The target was the outer membrane lipoprotein-sorting protein of a Syntrophomonadaceae bacterium, possibly a single domain of it: MEKITEYRYSLKSGFNVEGREEVISQVEGEKSQGKTHIKGEMVNTPVDIYYINRSIYNYDSASEKWLIIESDSSNAEELLISELNPLSNFRIRAPATVEKVGFEKINGTECLVAACETGVQSELLETFWKDFKYKFWIDYKKGWIRKAQVEAKNKESFETRLKIEVVFKDINKKIDIEAPELTKGKE

The starting antibody Fv, numbered sequentially along each chain, was: VH: EVQLVESGGGLVQPGGSLRLSCVASGFNSIFLKDNWVRQAPGKGLEWLSYITILYGAPYYADSVKGRFTISRDNAKNSMYLQMNSLRAEDTAVYYCVRRPLYPGLKIRGSDQESWGQGTLVTVSS VL: DIVMTQSPLSLPVTPGEPASISCRSSQSLYYRGTNRLDWYLQKPGQSPQLLIYLASKRASGVPDRFSGSGSGTDFTLKISRVEAEDVGVYYCMQFRGGYTFGQGTRLEIK

A model of the two together, with the target as the first chain:
Amino acid sequence: MEKITEYRYSLKSGFNVEGREEVISQVEGEKSQGKTHIKGEMVNTPVDIYYINRSIYNYDSASEKWLIIESDSSNAEELLISELNPLSNFRIRAPATVEKVGFEKINGTECLVAACETGVQSELLETFWKDFKYKFWIDYKKGWIRKAQVEAKNKESFETRLKIEVVFKDINKKIDIEAPELTKGKE
Amino acid sequence: EVQLVESGGGLVQPGGSLRLSCVASGFNSIFLKDNWVRQAPGKGLEWLSYITILYGAPYYADSVKGRFTISRDNAKNSMYLQMNSLRAEDTAVYYCVRRPLYPGLKIRGSDQESWGQGTLVTVSS
Amino acid sequence: DIVMTQSPLSLPVTPGEPASISCRSSQSLYYRGTNRLDWYLQKPGQSPQLLIYLASKRASGVPDRFSGSGSGTDFTLKISRVEAEDVGVYYCMQFRGGYTFGQGTRLEIK
């Protein structure tokens, strides 16, 4: 099994509310050498975030400045990073059982499709959502996840469903991530 | 520096409705959480509701669940509280609050918790 | 729901003397490495302001005479030397499950 050191991904999430499906977030992400860059839109809000050298840089379009976000302890910092990384939605608790659903191709690569029902390690998701159903598309030759999905039910509105999907790409391709300039955003 | 200004309070009959608005000035961030808190005259504080940008649904206290709805308009840097089926016990000063998503987050080296000045809602016949 | 109980509810203090306020929760507030409890001060005629977060950390601009301690279900706010500007109502607030305030402790100079 090859170790993953760098990758890119596309993530989208949406709700089905009273029969309407709404895409609420669509982001592109990349990770390399302990650095992360996430860009896109969450709930009609432009997002541009870097995590570099234990610092979070968030572009604020309203002020047109990069905001530096810090935590006052390493424990709170770890929680912050795990909850703010969109991939944290796929940090699952060990499932009791895993179902082999079948095989599907993702960008020409045959993947094993595995499904399970389990809890999530995200505090935010556990607060509002239940009945988490996961699917993973596993490149069984490489041992990599190429695609993942989660669906969940809202705890207070049974008819509200959350769906999150991530597709990984550029796995172990060279990626350079550099901190933004802090004086003023790009013009 | 985030500054918050509430509006929309006033006198309303029992069973009526009101919509409170809160306009923020300064920066906005997905690392912020928007809240409503109230304080009945001469009484303590009650946290009513909050909403985040990240994958969360709104939270409501049991006292207002099903009657109040929190929402955001991120383009206008604003939050709202729709209050329906109002009762006499809903009489209070209502505060909007913007705070970090998690305690201990610092934005520009600061805790960045902001409270509005409050708007009075009176529910009386 | 988590119930928050403060004591005392009224605290007259001589200027320059210490003050101590207790807050107890019906369930442990310890979760994922932190105690999910904050302290607020509402001065007369003002909106509440954050004093202490995560049980023991001072918010920006809060004097070092304020300190918080405790873990699990029992928490304490201490003022080492009360000053006139400290008059107001002090609230603890849990955020382990929803948000719930204590009843408040009115601190007065006698």

All structures here were computed rather than measured, so every effect on binding is a prediction.

The first variant combined VH N28G/I53F with VL Y31H. VH Asn28 had grazed target Asp60 and Leu67, VH Ile53 had rested on target Met42 and Val43, and VL Tyr31 on target Glu123. Following these replacements, predicted binding was essentially unaltered. VH Gly28 made a backbone hydrogen bond to Asp60, but VH Phe53 kept only Val43 and VL His31 scarcely reached Glu123. Gains and losses may have cancelled, and the starting design was kept.

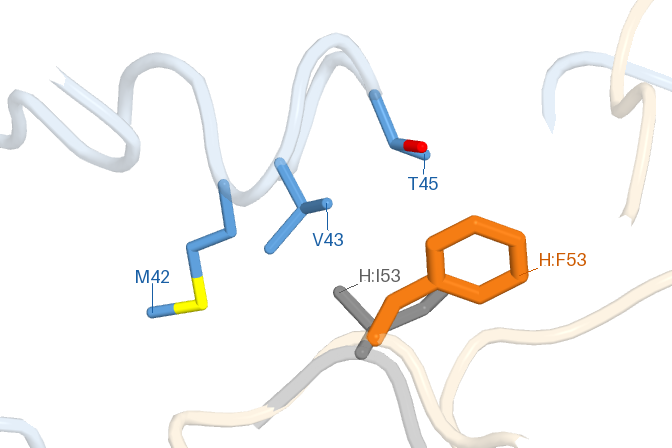
VH I53F is shown near target Met42, Val43 and Thr45, with the old side chain gray, the new one orange and target residues blue. Here and below, any dashes link polar atoms that lie close in one sampled model; the description keeps to bonds found in a majority of the models.

In VH Y55K with VL Y31I/Y53N, three tyrosines were replaced. VH Tyr55 had contacted target Ser13, Asn89 and Trp129, VL Tyr31 had met Glu123, and VL Tyr53 had hydrogen-bonded to Asp72. This binder was expected to bind about as avidly as the starting design, which stayed in place. VH Lys55 only brushed target Leu124, and neither new VL residue held a contact. A new salt bridge from VH Arg108 to target Glu70 may have compensated.

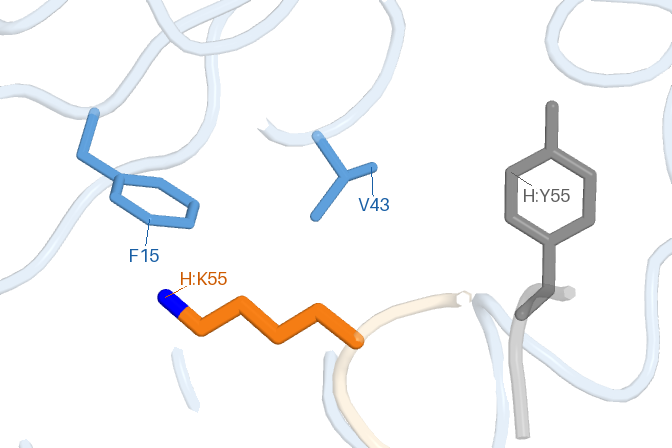
VH Y55K is shown near target Phe15 and Val43, with the old binder superimposed on the new pose.

VH G56F/A57V enlarged two CDR-H2 residues. Gly56 had lain at the edge of target Leu124 and Phe128, and Ala57 against Phe128. With the pair introduced, the models gave looser binding, and it was dropped. The variant could not be placed reliably on the target, so contacts offered no explanation.

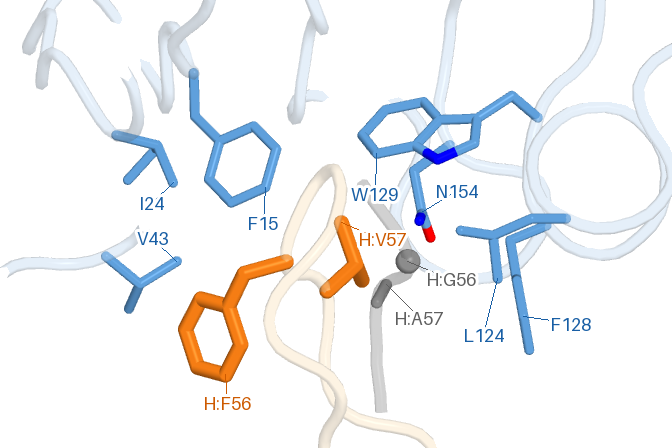
VH G56F/A57V is shown with target residues including Phe15, Leu124, Phe128 and Trp129.

VL R32K/K57R exchanged basic residues. Arg32 had contacted target Leu79 and Glu123, bonded to the Gln121 backbone and paired with Glu126, while lying near the like-charged Arg93. VL Lys57 had just reached target Asp72. Following the exchange, predicted binding was little changed, and the starting design remained. VL Lys32 kept only the Gln121 bond, a loss perhaps balanced by a salt bridge from VL Arg57 to Asp72.

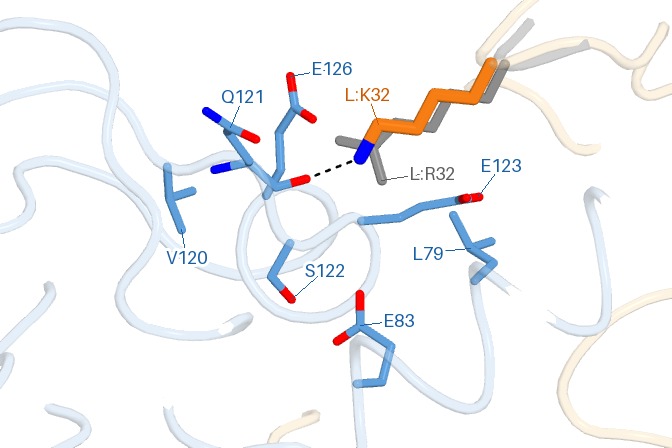
VL R32K is shown near target Leu79, Gln121, Glu123 and Glu126.

VH L54K/A57L changed residues that had leaned on target Met42 and Phe128, respectively. The binder with this pair was predicted to bind more avidly than the starting design and became the best design so far. VH Lys54 kept Met42 and added a hydrogen bond to the target Glu83 backbone, while VH Leu57 spanned target Leu124 and Phe128. Lysine offers a greasy stem with a polar tip, and leucine probably covered the hydrophobic patch more fully than alanine, though neither was tested alone.

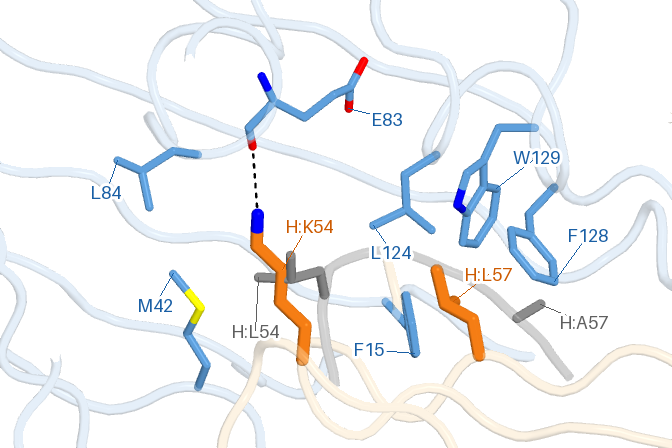
VH L54K/A57L is shown with target Met42, Glu83, Leu124 and Phe128.

On that background, VH Y102N/L105K altered CDR-H3, where Tyr102 had lain against target Leu80 and Glu83, and Leu105 against target Ile69. Introducing both gave much looser predicted binding, and they were discarded. The pose shifted, with VH Asn102 hydrogen-bonding to Glu83 and VH Lys105 forming a salt bridge with target Glu78. These polar links apparently could not make up for lost hydrophobic contact with Ile69 and Leu80.

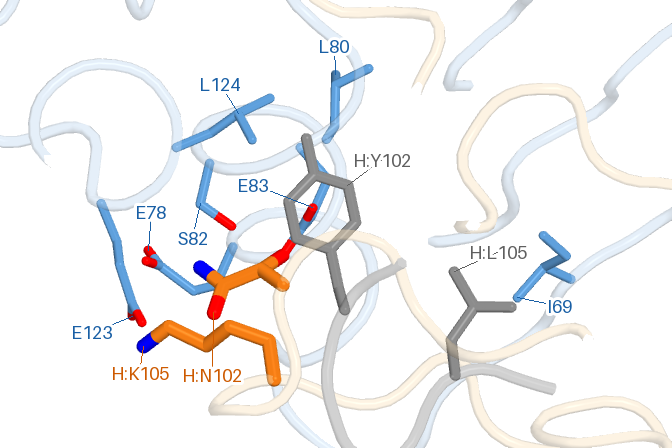
VH Y102N/L105K is shown near target Ile69, Glu78, Leu80 and Glu83.

VH I53V/I107L made two conservative replacements. Ile53 had by now only skimmed target Thr45, while Ile107 had sat on target Leu67 and Ile69. Following these changes, predicted binding was sharply reduced, so neither was kept. VH Val53 had no stable contact, VH Leu107 retained both partners, and VH Phe31 lost target Leu80. The contacts did not readily explain so large a drop.

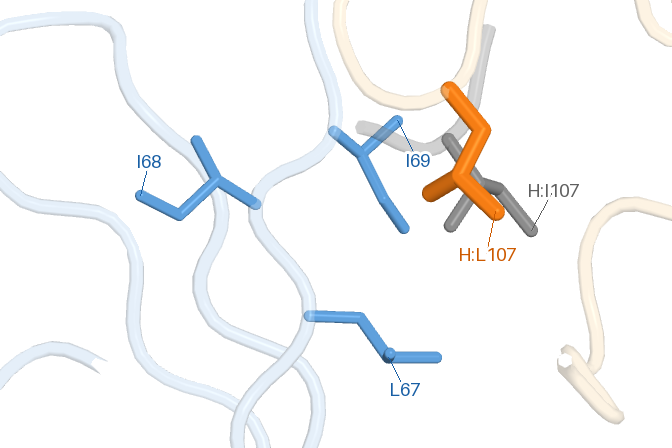
VH I107L is shown beside target Leu67, Ile68 and Ile69.

VH S29G with VL T34A trimmed two small side chains. The serine had hydrogen-bonded to target Asn58 in the starting design, and the threonine had touched target Ala76. This binder was expected to bind less avidly than the best design so far and was set aside. VH Gly29 merely approached target Asp60, and VL Ala34 held no contact, suggesting that one or both original side chains had helped seat the loops.

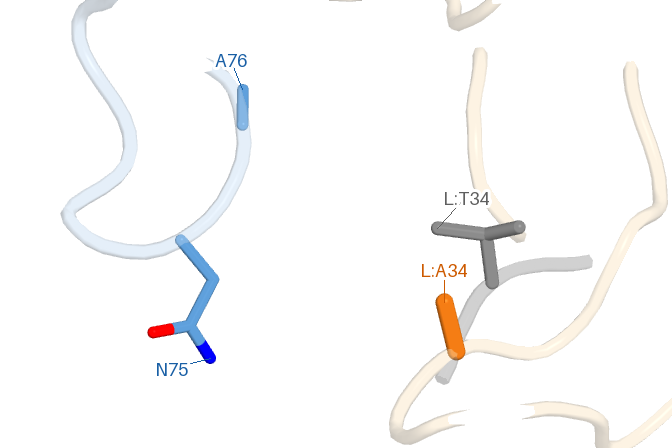
VL T34A is shown near target Asn75 and Ala76.

VH Y55W/P58L returned to CDR-H2, where Tyr55 had settled against target Met42 and Leu124, and Pro58 had grazed target Phe128. With these introduced, modelled binding was far looser, and the pair was rejected. VH Trp55 met target Ile164 instead, VH Leu58 stayed marginal, and VH Tyr59 lost target Thr127 and Phe128. The larger ring or the loss of proline's rigidity may have reshaped the loop.

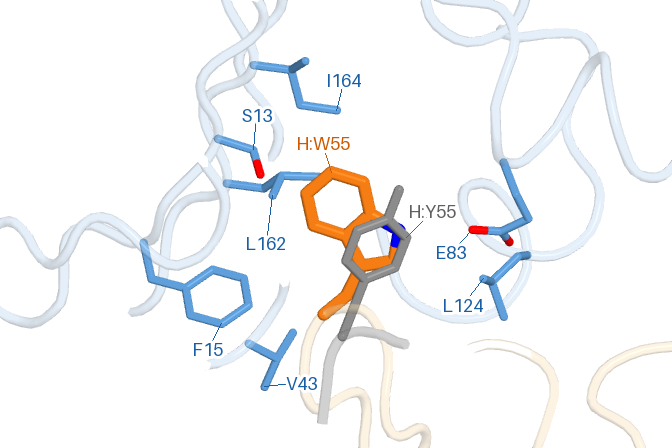
VH Y55W is shown with target residues including Phe15, Val43, Leu124 and Ile164.

The next variant paired VH Y59R with VL R32I. The tyrosine had covered target Thr127 and Phe128, and the arginine had contacted target Gln121 and Glu123 and formed a salt bridge with Glu83. Following the replacements, predicted binding was reduced, and neither went forward. VH Arg59 kept only Thr127, and VL Ile32 hardly reached Gln121. Both sites lost contact, which probably outweighed removing a positive charge near target Arg93.

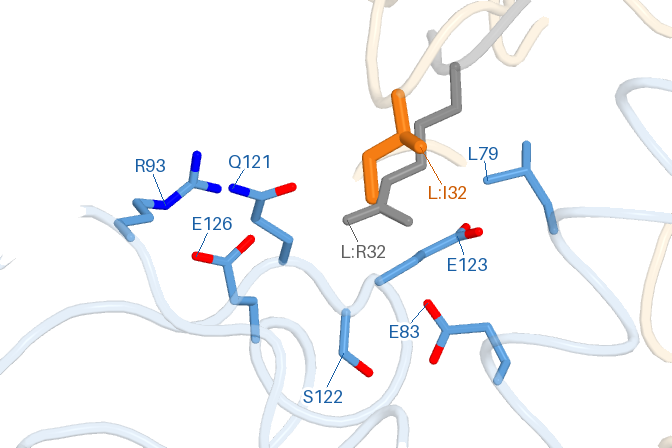
VL R32I is shown near target Glu83, Arg93, Gln121 and Glu123.

VH K106P with VL K57T replaced two lysines that had contacted target Asp72. VH Lys106 had also made a backbone-to-backbone hydrogen bond with target Glu70. This binder was predicted to bind far less avidly than the best design so far and was dropped. No dependable pose emerged, leaving the cause uncertain, but proline lacks an amide hydrogen and could have disrupted that backbone pairing.

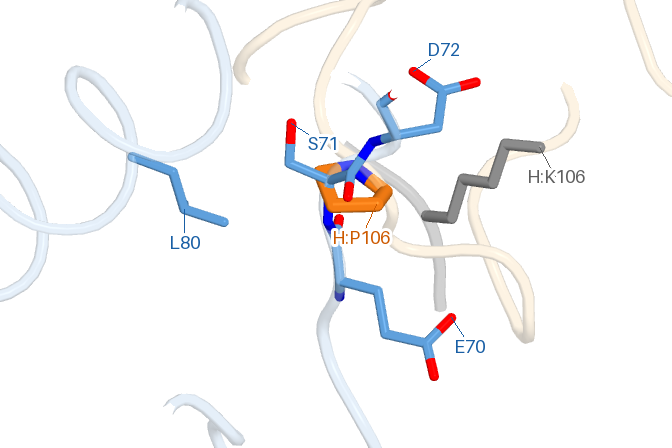
VH K106P is shown near target Glu70, Ser71, Asp72 and Leu80, with the variant superimposed on the earlier design's pose.

VH K106L with VL G33S changed the same VH lysine, along with a glycine whose backbone had bonded to target Asn75. Introducing these left predicted binding roughly steady, and the best design so far stood. VH Leu106 gave up the lysine's salt bridge to target Asp72 but kept the Glu70 backbone bond, and VL Ser33 rested against Asn75. Taken with the proline result, this suggested that the backbone at VH 106 mattered more than the charge.

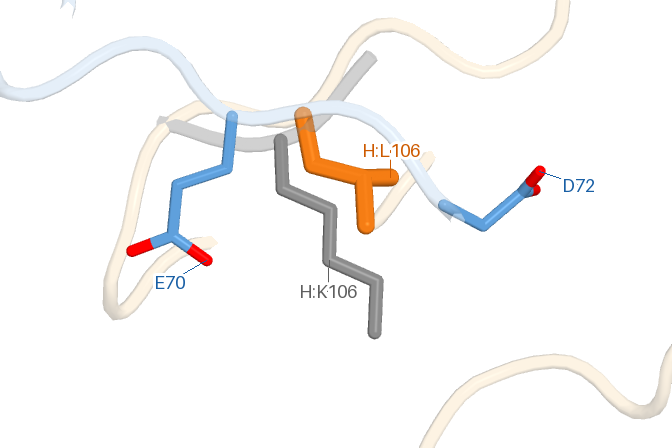
VH K106L is shown beside target Glu70 and Asp72.

In VH K54D/Y59F with VL Y53F, the lysine had engaged target Met42 and the Glu83 backbone, the VH tyrosine Thr127 and Phe128, and the VL tyrosine Asp72. Following these replacements, predicted binding was weaker, and they were not retained. VH Asp54 contacted target Leu124 instead, and both phenylalanines made only glancing contact. An acid near Glu83 may have been unfavorable, though the missing hydroxyls could also have contributed.

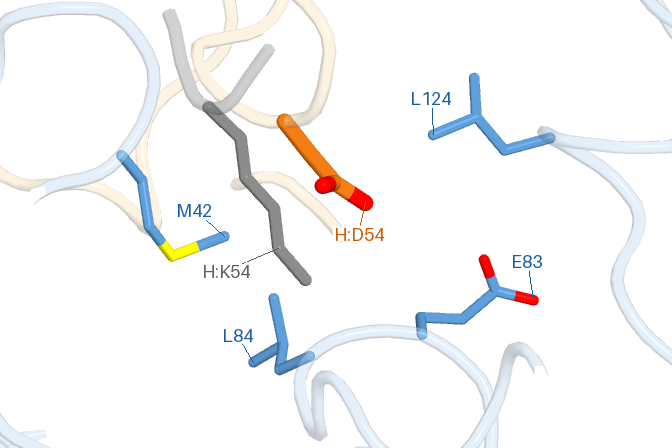
VH K54D is shown near target Met42, Glu83, Leu84 and Leu124.

VH G56N/G104L came with VL R32W. VH Gly56 had lightly touched target Val43, and VH Gly104 target Glu70, Ser71, Asp72 and Ala76. VL Arg32 had engaged target Glu83, Gln121 and Glu123, close to Arg93. This binder was expected to bind more avidly than the best design so far and took its place. VH Asn56 leaned on Val43, VH Leu104 covered Ala76 and bonded backbone to backbone with Asp72, and VL Trp32 lay across target Gln121, Ser122 and Glu123. Filling space beside the glycines and substituting a broad, neutral ring near Arg93 could each have helped.

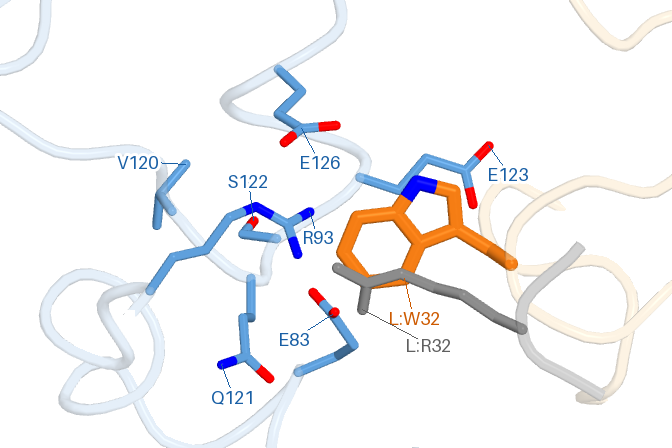
VL R32W is shown with target Arg93, Gln121, Ser122 and Glu123.

From there, VH Y102G with VL W32R removed two rings, the tyrosine against target Glu83 and the tryptophan over target Gln121 to Glu123. With both introduced, the models gave looser binding, and the variant was dropped. VH Gly102 made no lasting contact, and VH Leu104 lost its bond to target Asp72. VL Arg32 bonded to Gln121 and paired with target Glu126, apparently too little to replace the aromatic surfaces.

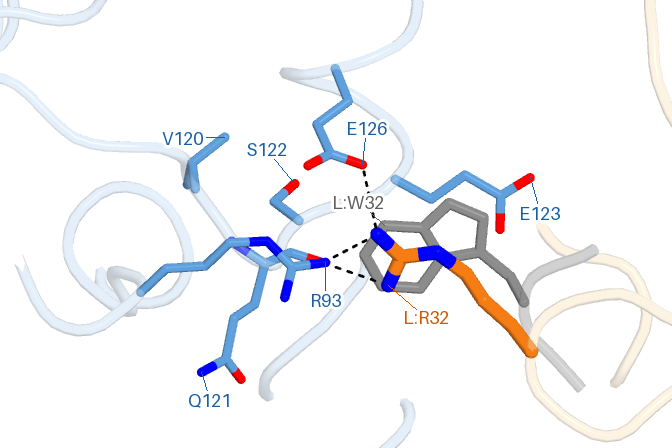
VL W32R is shown near target Gln121, Ser122, Glu123 and Glu126.

The best design overall carried VH L54K/G56N/A57L/G104L and VL R32W. It was predicted to bind far better than the starting design, with moderate confidence in the modelled interface. Its sequence was: VH: EVQLVESGGGLVQPGGSLRLSCVASGFNSIFLKDNWVRQAPGKGLEWLSYITIKYNLPYYADSVKGRFTISRDNAKNSMYLQMNSLRAEDTAVYYCVRRPLYPLLKIRGSDQESWGQGTLVTVSS VL: DIVMTQSPLSLPVTPGEPASISCRSSQSLYYWGTNRLDWYLQKPGQSPQLLIYLASKRASGVPDRFSGSGSGTDFTLKISRVEAEDVGVYYCMQFRGGYTFGQGTRLEIK

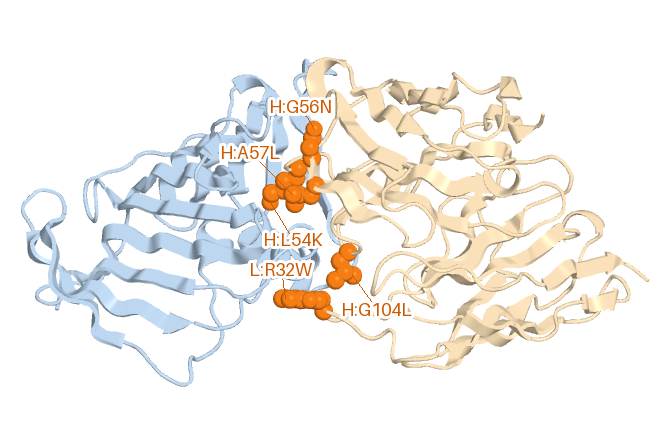
The whole final complex is shown with the target pale blue, the binder pale orange and side chains that differ from the start as orange spheres.

For this target, the predictions favored hydrophobic coverage supported by backbone hydrogen bonds. In CDR-H2, that meant VH Lys54, Tyr55, Asn56, Leu57 and Tyr59 spread over target Met42, Val43, Leu124 and Phe128. In CDR-H3, it meant an aromatic VH 102 against target Glu83, nonpolar VH 104, 105 and 107 over target Ala76, Leu80, Ile69 and Leu67, and backbone bonds from VH 104, 106 and 108 to target Asp72, Glu70 and Ile68. VH Phe27, Ile30 and Phe31 extended the nonpolar contact, and a broad ring at VL 32 suited target Gln121 to Glu123.

The predictions disfavored variants with proline at VH 106, an acid at VH 54, phenylalanine at VH 56, a charge at VH 105, or no tyrosine at VH 59 or 102. Even the mild VH I53V/I107L pair fared poorly, and new salt bridges were no guarantee of tighter predicted binding. Because replacements were always made in groups, these preferences remained inferences about the individual positions.